Changing a minibinder for an expansin-like protein

The target is an expansin-like EG45 domain-containing protein from Leotiomyceta.

Target sequence: MHFQFSILVLAGLAAASHSGNVLSRAQYTGIASFNNYSNQSNTVCGQKSGTSGTYGAAAGDISPDISGGKCSGSIDTSKCDGQGVIENYSGPSCPKTNCGVCYTVTNQGGFNGASVQGAGKSITVQIIDSCPAESAFNYCKTQTPANQRCGDSSTNQLDIDYNAYEQLTDTAYTSGLPNLAIGIQPTTCP

Starting minibinder, the first baseline: MAELERLFNQAKNPEIRHGYQQFINAGLSSLAPLEALIREMRRELPGNEEIEEIWRVFQEVKREAA

Folding the sequences together gives this model.
Amino acid sequence: MHFQFSILVLAGLAAASHSGNVLSRAQYTGIASFNNYSNQSNTVCGQKSGTSGTYGAAAGDISPDISGGKCSGSIDTSKCDGQGVIENYSGPSCPKTNCGVCYTVTNQGGFNGASVQGAGKSITVQIIDSCPAESAFNYCKTQTPANQRCGDSSTNQLDIDYNAYEQLTDTAYTSGLPNLAIGIQPTTCP
Amino acid sequence: MAELERLFNQAKNPEIRHGYQQFINAGLSSLAPLEALIREMRRELPGNEEIEEIWRVFQEVKREAA
Repeated sequence: MHFQFSILVLAGLAAASHSGNVLSRAQYTGIASFNNYSNQSNTVCGQKSGTSGTYGAAAGDISPDISGGKCSGSIDTSKCDGQGVIENYSGPSCPKTNCGVCYTVTNQGGFNGASVQGAGKSITVQIIDSCPAESAFNYCKTQTPANQRCGDSSTNQLDIDYNAYEQLTDTAYTSGLPNLAIGIQPTTCP
Repeated sequence: MAELERLFNQAKNPEIRHGYQQFINAGLSSLAPLEALIREMRRELPGNEEIEEIWRVFQEVKREAA
């Protein structure tokens, strides 16, 4: 299926962007934030990001279009006292993230009008983690701006491996660089 | 500081990992805001082994900086 029209074709979209994706136009928008996923192996899906090609990402856990399910949980630390018993773990629960789902992510400029290069550039991400939007910590509370708390119920966010930043902006990531406004399109994993 | 970063990046709890990365991405690097973050994590995750190890290592970093 060729995408001049065709790539858009094999993905289908519009009003029911979840409806089996036969539409070539299913696109979402959102925020990209960045994370050191190439150095994390204890993600929700149990994977590290690669450093090139397909990059690891977390989906915001209450993102309207890309979430696999809300991270929730009261912490029962008695189950975490070095016993290693995952099924009895009562920490933050992210049971239904979309592990392994792939998206094409397109740079649409700096978030909130920030100056960045590379608008129109795209990468592929694979979901390896869940980003908890309603965590109790400073950056995950609902009063915190969406780009600082994994999105919200009306805002998609992907938290993407640092190595992807240069591919999207021609600038290697360092702390303080702006987050991105992004287009998000479901795709087949490479 | 390198050990603190390793402990945060390897935490199983996603709130610990994401809270730390958002702190770092905001350009925060001094010990007082980092201490505030770790203390909040300890309050919200009482008895969590990962945050308690982070707290122990942080206190060594803080002593060495004094």

All structures here are computed rather than measured, as is every judgement of whether a change helps, harms or preserves binding.

What happens with A11S, in the loop after helix 1, and Q22H, in helix 2?

Prediction: The candidate is expected to be a stronger binder and becomes the baseline. S11, like the alanine, only grazes target N42. H22 gives up the glutamine's hydrogen bond to the backbone of target Q148 and lies loosely against C131, Q148, R149, C150 and D159. These contacts do not readily explain the gain.

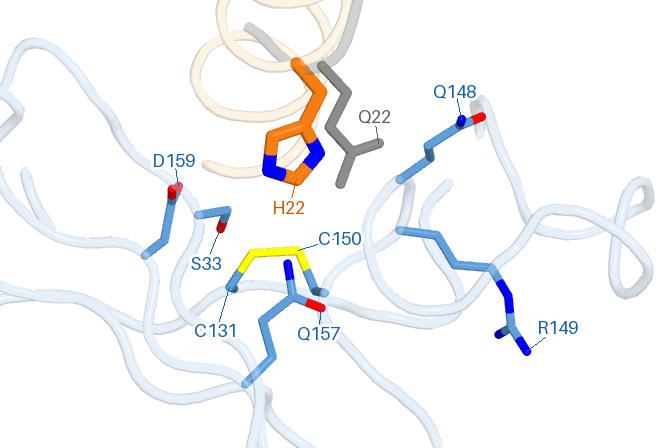
Q22H near target Q148, R149 and D159, with the old side chain gray, the new one orange and target residues blue. Only one of the repeated predictions is pictured each time, with dashes for its possible hydrogen bonds; the text follows the consensus of the predictions, so the two can differ.

How do E15D and H22F, both in helix 2, fare?

Prediction: This candidate is predicted to bind more weakly, so the baseline stays. F22 sits more snugly against target C131 and Q148 to C150, but the shorter D15 loses hydrogen bonds to target Y89 and the A136 backbone. Either change could be responsible.

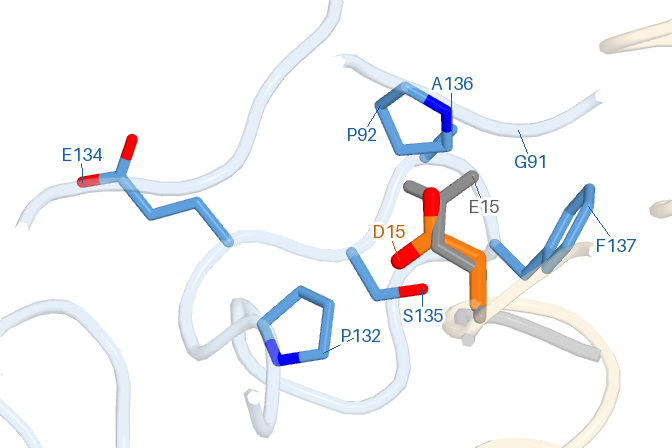
E15D beside target P132, S135 and F137.

What follows from R17T in helix 2, R43K in helix 3 and P46I in the next loop?

Prediction: The candidate is a far poorer predicted binder, with no reliable placement on the target. Binder R43 and P46 had no lasting contacts, whereas R17 formed a salt bridge with target D129 and hydrogen bonds to Q40 and the N42 backbone. Threonine lacks arginine's reach and charge, making R17T the likeliest cause.

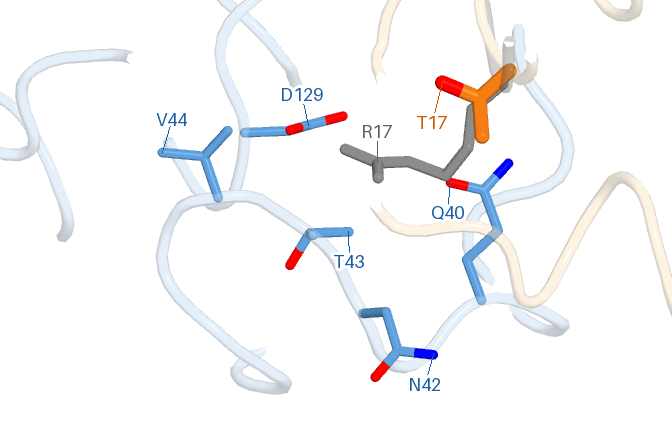
R17T overlaid on the baseline pose, with target Q40, N42 and D129.

What about E40I and E44Y in helix 3?

Prediction: The pair is far inferior by the score. Y44 extends the glutamate's contact with target A136 and F137 to G84, V85 and I86. However, I40 only brushes F137 and cannot keep the salt bridge to target K141. The lost charge pairing may outweigh the added surface.

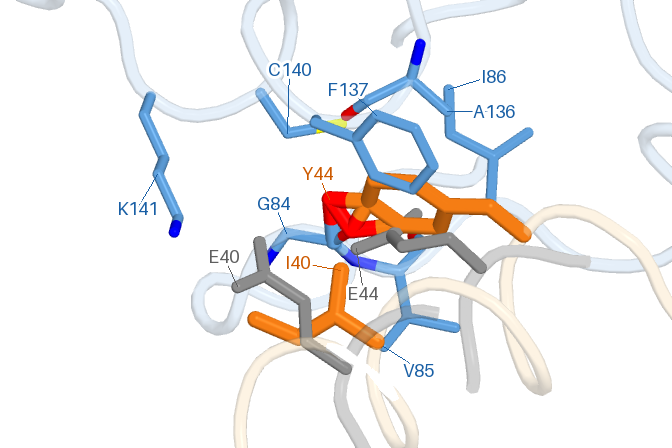
E44Y and E40I near target I86, F137 and K141.

How do the loop changes L28E and L45R compare with the baseline?

Prediction: Binding is expected to be about the same, and neither change is kept. E28 loses a faint contact with target S175. R45 merely grazes target A136, where the leucine rested against Y89 and F137. These peripheral leucine contacts seem dispensable here.

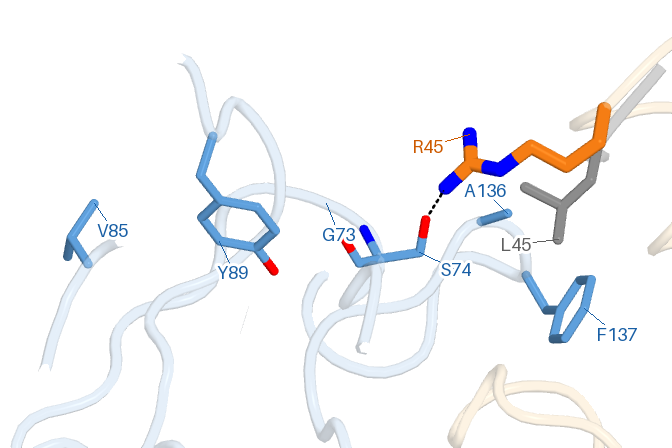
L45R near target Y89, A136 and F137.

What do the loop changes S11G and G27A do alongside E40K in helix 3?

Prediction: The candidate is expected to be a much weaker binder, and its position on the target is uncertain. Binder S11 only skimmed target N42, as G27 did S175 and G176. E40K replaces the acidic partner of target K141 with a like charge, which plausibly repels it. Adding and removing glycines could also disturb the binder's loops.

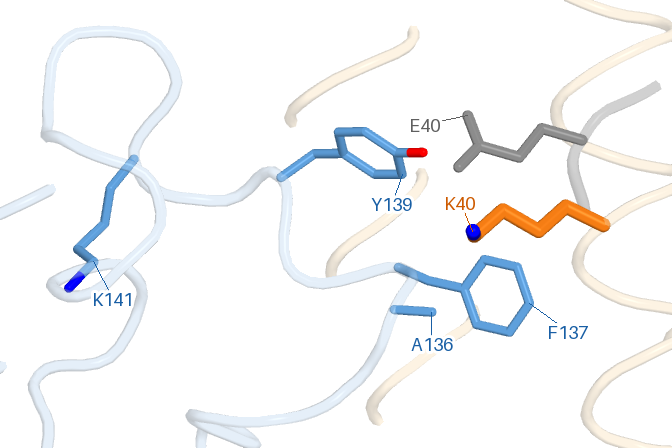
E40K near target F137 and K141.

What comes of Q10N in helix 1 with F23Q and I24V in helix 2?

Prediction: The candidate is predicted to bind more tightly, and all three changes enter the baseline. N10 keeps hydrogen bonds to target S41 and N42 while releasing N39 and Q40. Position 23 stays clear of the target. V24 retains its backbone hydrogen bond to target S175, nestles against that residue and adds a backbone bond to G176. Binder H22 also bonds to the target Q148 backbone. Smaller side chains may let the helices seat more closely, though no single change can be credited.

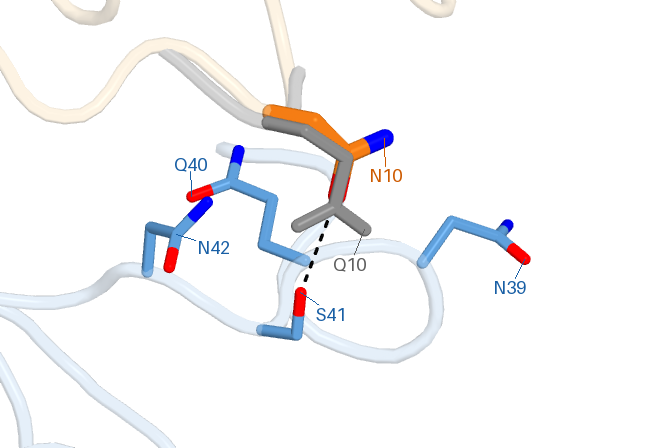
Q10N beside target N39, Q40, S41 and N42.

How does helix 2 respond to E15S and Q21W?

Prediction: The result is a much poorer predicted binder. S15 touches only target F137, losing P92, P132 and S135. W21 lies against target N35, N36 and Y162 but forfeits the glutamine's hydrogen bonds to Y162 and the F34 backbone. Serine may be too small for its site, and tryptophan ill suited to a polar one.

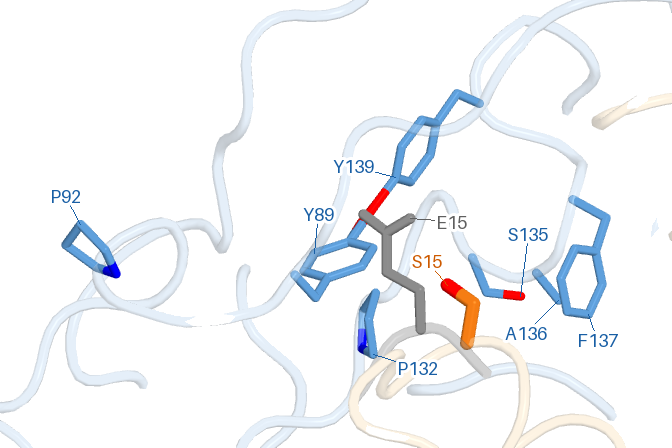
E15S with target P92, P132, S135 and F137.

What if H18N and H22F in helix 2 are combined with the loop change L45H?

Prediction: The candidate is far inferior by the score, and no dependable complex emerges. Binder H18 had hydrogen-bonded to target D129 and the S130 backbone while lying against C131 and P132, and asparagine may not manage both jobs. F22 cannot form the histidine's side-chain bond to the target Q148 backbone. Since position 45 tolerated arginine, suspicion falls mainly on the helix changes.

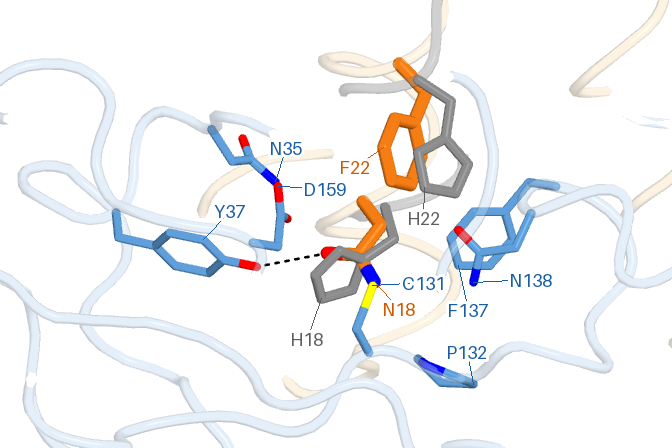
H18N and H22F near target C131, P132, N138 and D159.

What is the effect of E15D in helix 2 with E44D in helix 3?

Prediction: This candidate is a better predicted binder and takes over as the baseline. D15 gives up contact with target P132 but gains hydrogen bonds to Y89 and S135. D44 keeps target F137 and adds I86. The shorter acids appear to fit well together. E15D made neither bond in the earlier candidate with H22F, so its value probably depends on the rest of the binder.

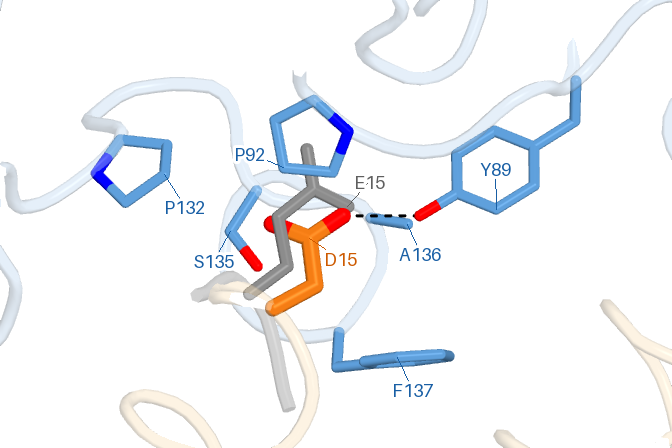
E15D with target Y89, P92, S135 and F137.

Where do R17K and N25Y, in helix 2, lead?

Prediction: The candidate is predicted to bind far more weakly, and its docking is unresolved. Lysine keeps the charge but lacks the branched tip with which arginine engaged both target D129 and the N42 backbone. Tyrosine is much bulkier than N25, which hydrogen-bonded to target S33, Y173 and the F34 backbone. Either could disrupt a polar network.

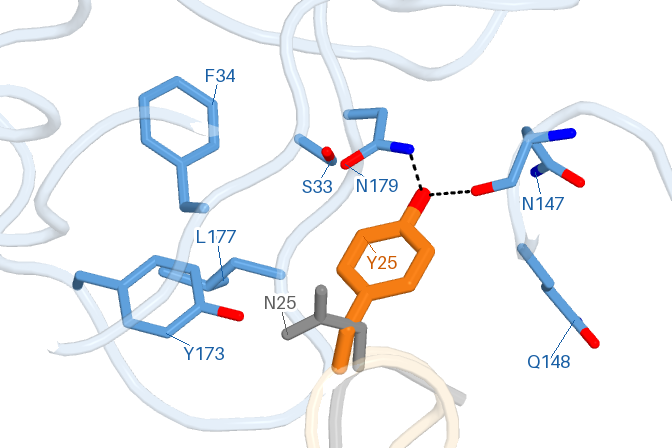
N25Y near target S33, F34 and Y173.

How does D15E in helix 2 fare with R43E in helix 3?

Prediction: A much weaker binder is expected. E15 touches target P132, A136 and F137 but loses the aspartate's hydrogen bonds to Y89 and S135. E43 drops the arginine's contact with target G82. This fits a preference for aspartate at 15 in this baseline, although the charge reversal at 43 may contribute.

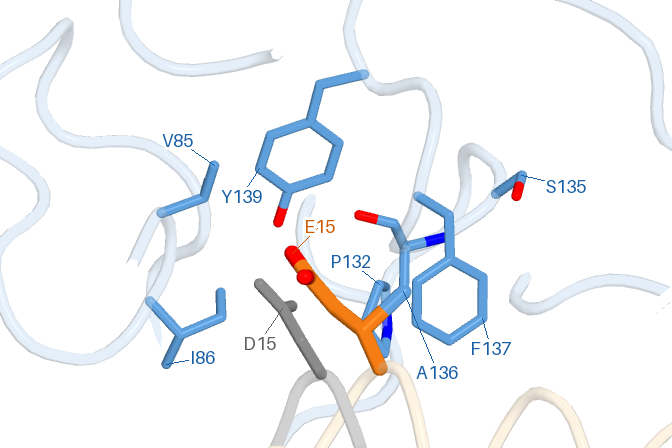
D15E beside target P132, S135, A136 and F137.

What happens with R17K and G19P in helix 2, plus E40Y in helix 3?

Prediction: The candidate is far inferior by the score, with no trustworthy binding position. Lysine again replaces the arginine that engaged target D129 and N42, and tyrosine cannot form a salt bridge with target K141. Binder G19 only skimmed target N138, but a proline there could kink the helix.

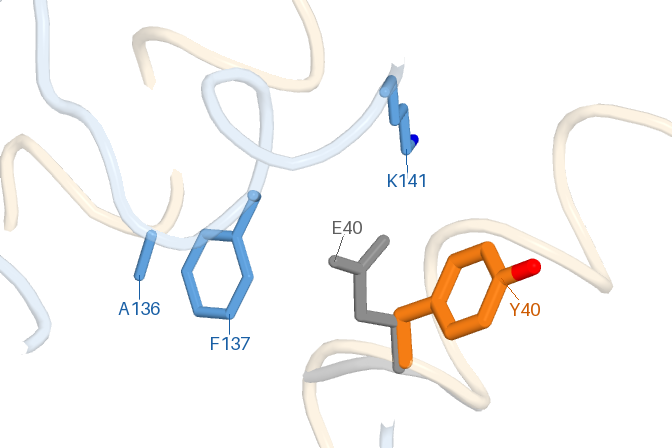
E40Y overlaid on the baseline pose, with target A136, F137 and K141.

What about P14I and H18E in helix 2, together with D44F in helix 3?

Prediction: This is a far poorer predicted binder that cannot be placed with confidence. Binder P14 had rested against target P92 and P132, and D44 against I86 and F137, so larger residues may crowd both sites. H18E puts an acid where histidine hydrogen-bonded to target D129, and repulsion is a plausible contributor.

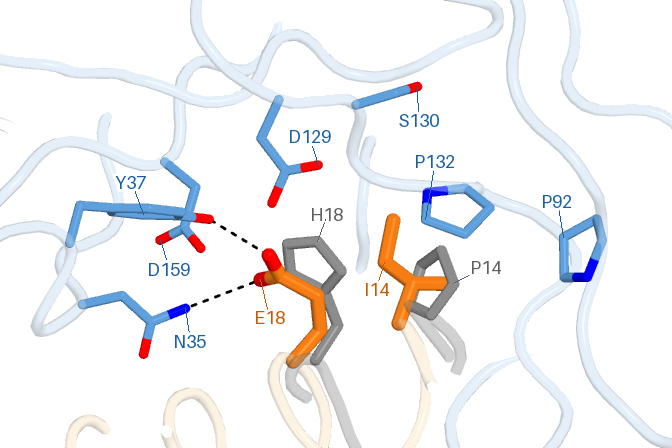
H18E and P14I near target P92, D129, S130 and P132.

How do D15Y, H22G and A26Y, all in helix 2, turn out?

Prediction: The candidate is predicted to bind much more weakly. Y15 still touches target S135 and F137 but lacks the hydrogen bonds to Y89 and S135. G22 loses the bonds that histidine makes in this baseline, to target N138 and the R149 backbone, and may loosen the helix. Y26 reaches further than alanine, bonding to target N147 and N179, but apparently does not compensate.

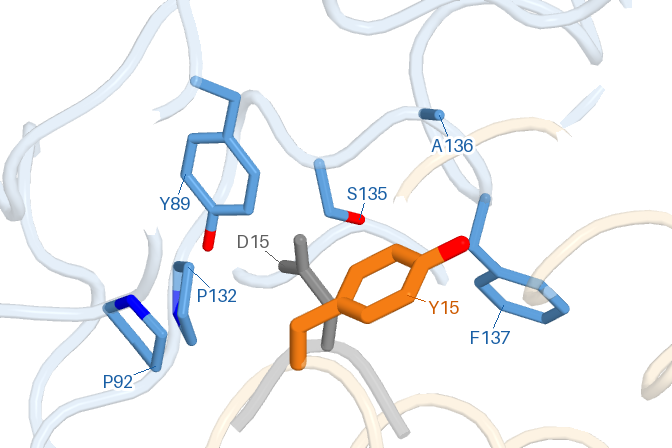
D15Y with target Y89, S135 and F137.

What do R17L and H22L do in helix 2?

Prediction: The candidate is expected to be a far weaker binder, and no clear arrangement on the target is found. Leucine side chains can supply neither R17's salt bridge to target D129 nor H22's hydrogen bonds to target N138 and R149. These sites probably need polar partners.

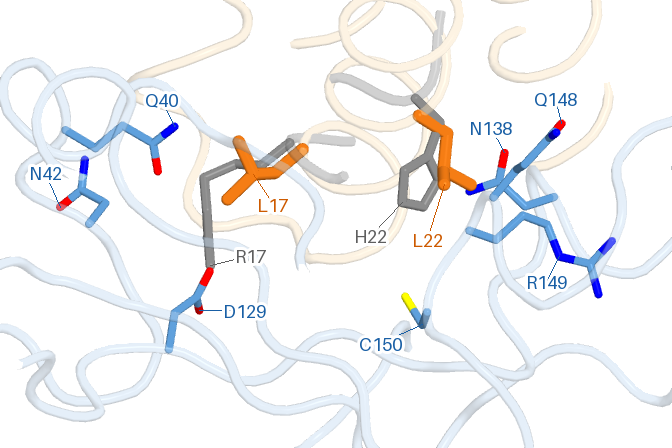
H22L and R17L overlaid on the baseline pose, with target N42, D129, N138 and R149.

What results from V24I and A26E in helix 2 with D44E in helix 3?

Prediction: The combination is far inferior by the score. I24 loses the backbone hydrogen bonds to target S175 and G176, E44 loses target I86, and E26 only grazes target Q148. Two of these changes undo earlier shortenings, supporting the idea that compact side chains fit better, though A26E may share the blame.

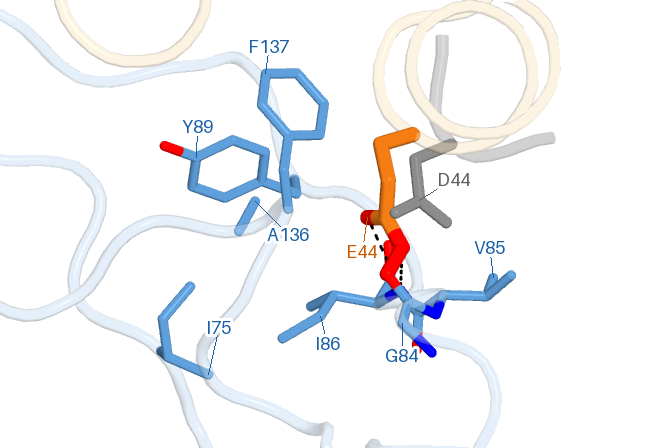
D44E near target I86 and F137.

How does N25H in helix 2 fare with the nearby loop change L28N?

Prediction: The candidate is a poorer predicted binder, and the baseline stands. H25 keeps a hydrogen bond to target Y173 but trades those to S33 and F34 for N179 and G176. N28 loses the backbone bond to target S175. Binder Q21 also loses its bonds to target F34 and Y162, suggesting that the helix shifts.

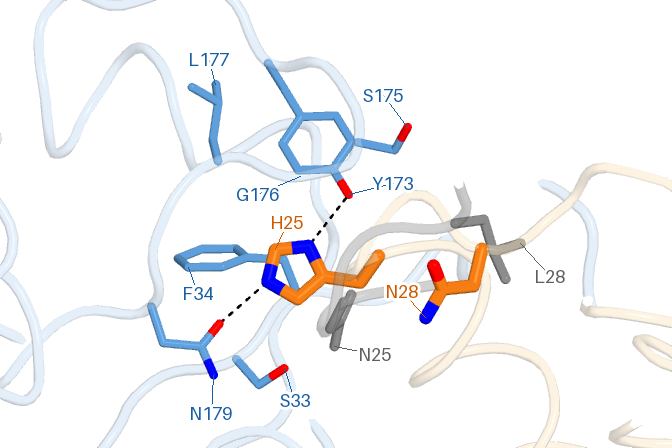
N25H and L28N near target S33, F34, Y173 and S175.

The best design overall carries Q10N, A11S, E15D, Q22H, F23Q, I24V and E44D. It is predicted to bind far more tightly than the start, with a confidently modelled interface.

Final sequence: MAELERLFNNSKNPDIRHGYQHQVNAGLSSLAPLEALIREMRRDLPGNEEIEEIWRVFQEVKREAA

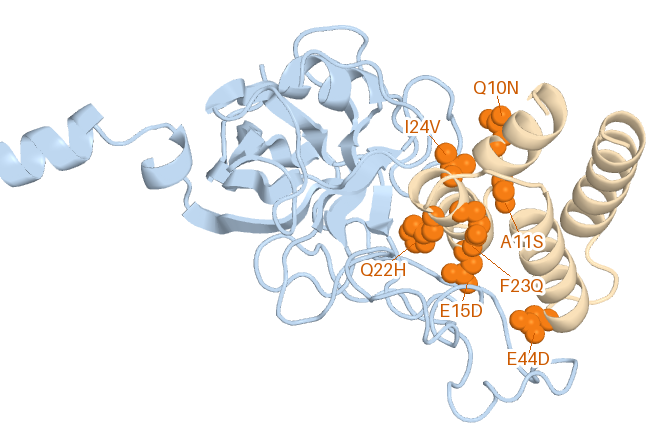
The final complex, with the target pale blue, the binder pale orange and side chains that differ from the start as orange spheres.

The predictions favor a largely polar face on binder helix 2, although no change was tested alone. At its center, R17 and H18 both engage target D129, and every candidate replacing either fares far worse. Q21 and N25 supply amides that hydrogen-bond to the target F34 backbone and to S33, Y162 and Y173. H22 offers a polar ring to target N138 and R149.

Around this center, the predictions favor compact side chains: N10 at target S41 and N42, D15 at Y89 and S135, V24 at S175 and G176, and D44 at I86 and F137. Binder P14 rests against target P92 and P132, while helix 3 covers F137 and needs, it seems, the acid E40 to pair with K141. Binder positions 28 and 45 look more tolerant.

The predictions argue against lysine in place of R17, an acid at 18, loss of the negative charge at 40, and bulky aromatics in place of the binder's hydrogen-bonding side chains. On this target, extra contact surface does not appear to make up for lost polar partners.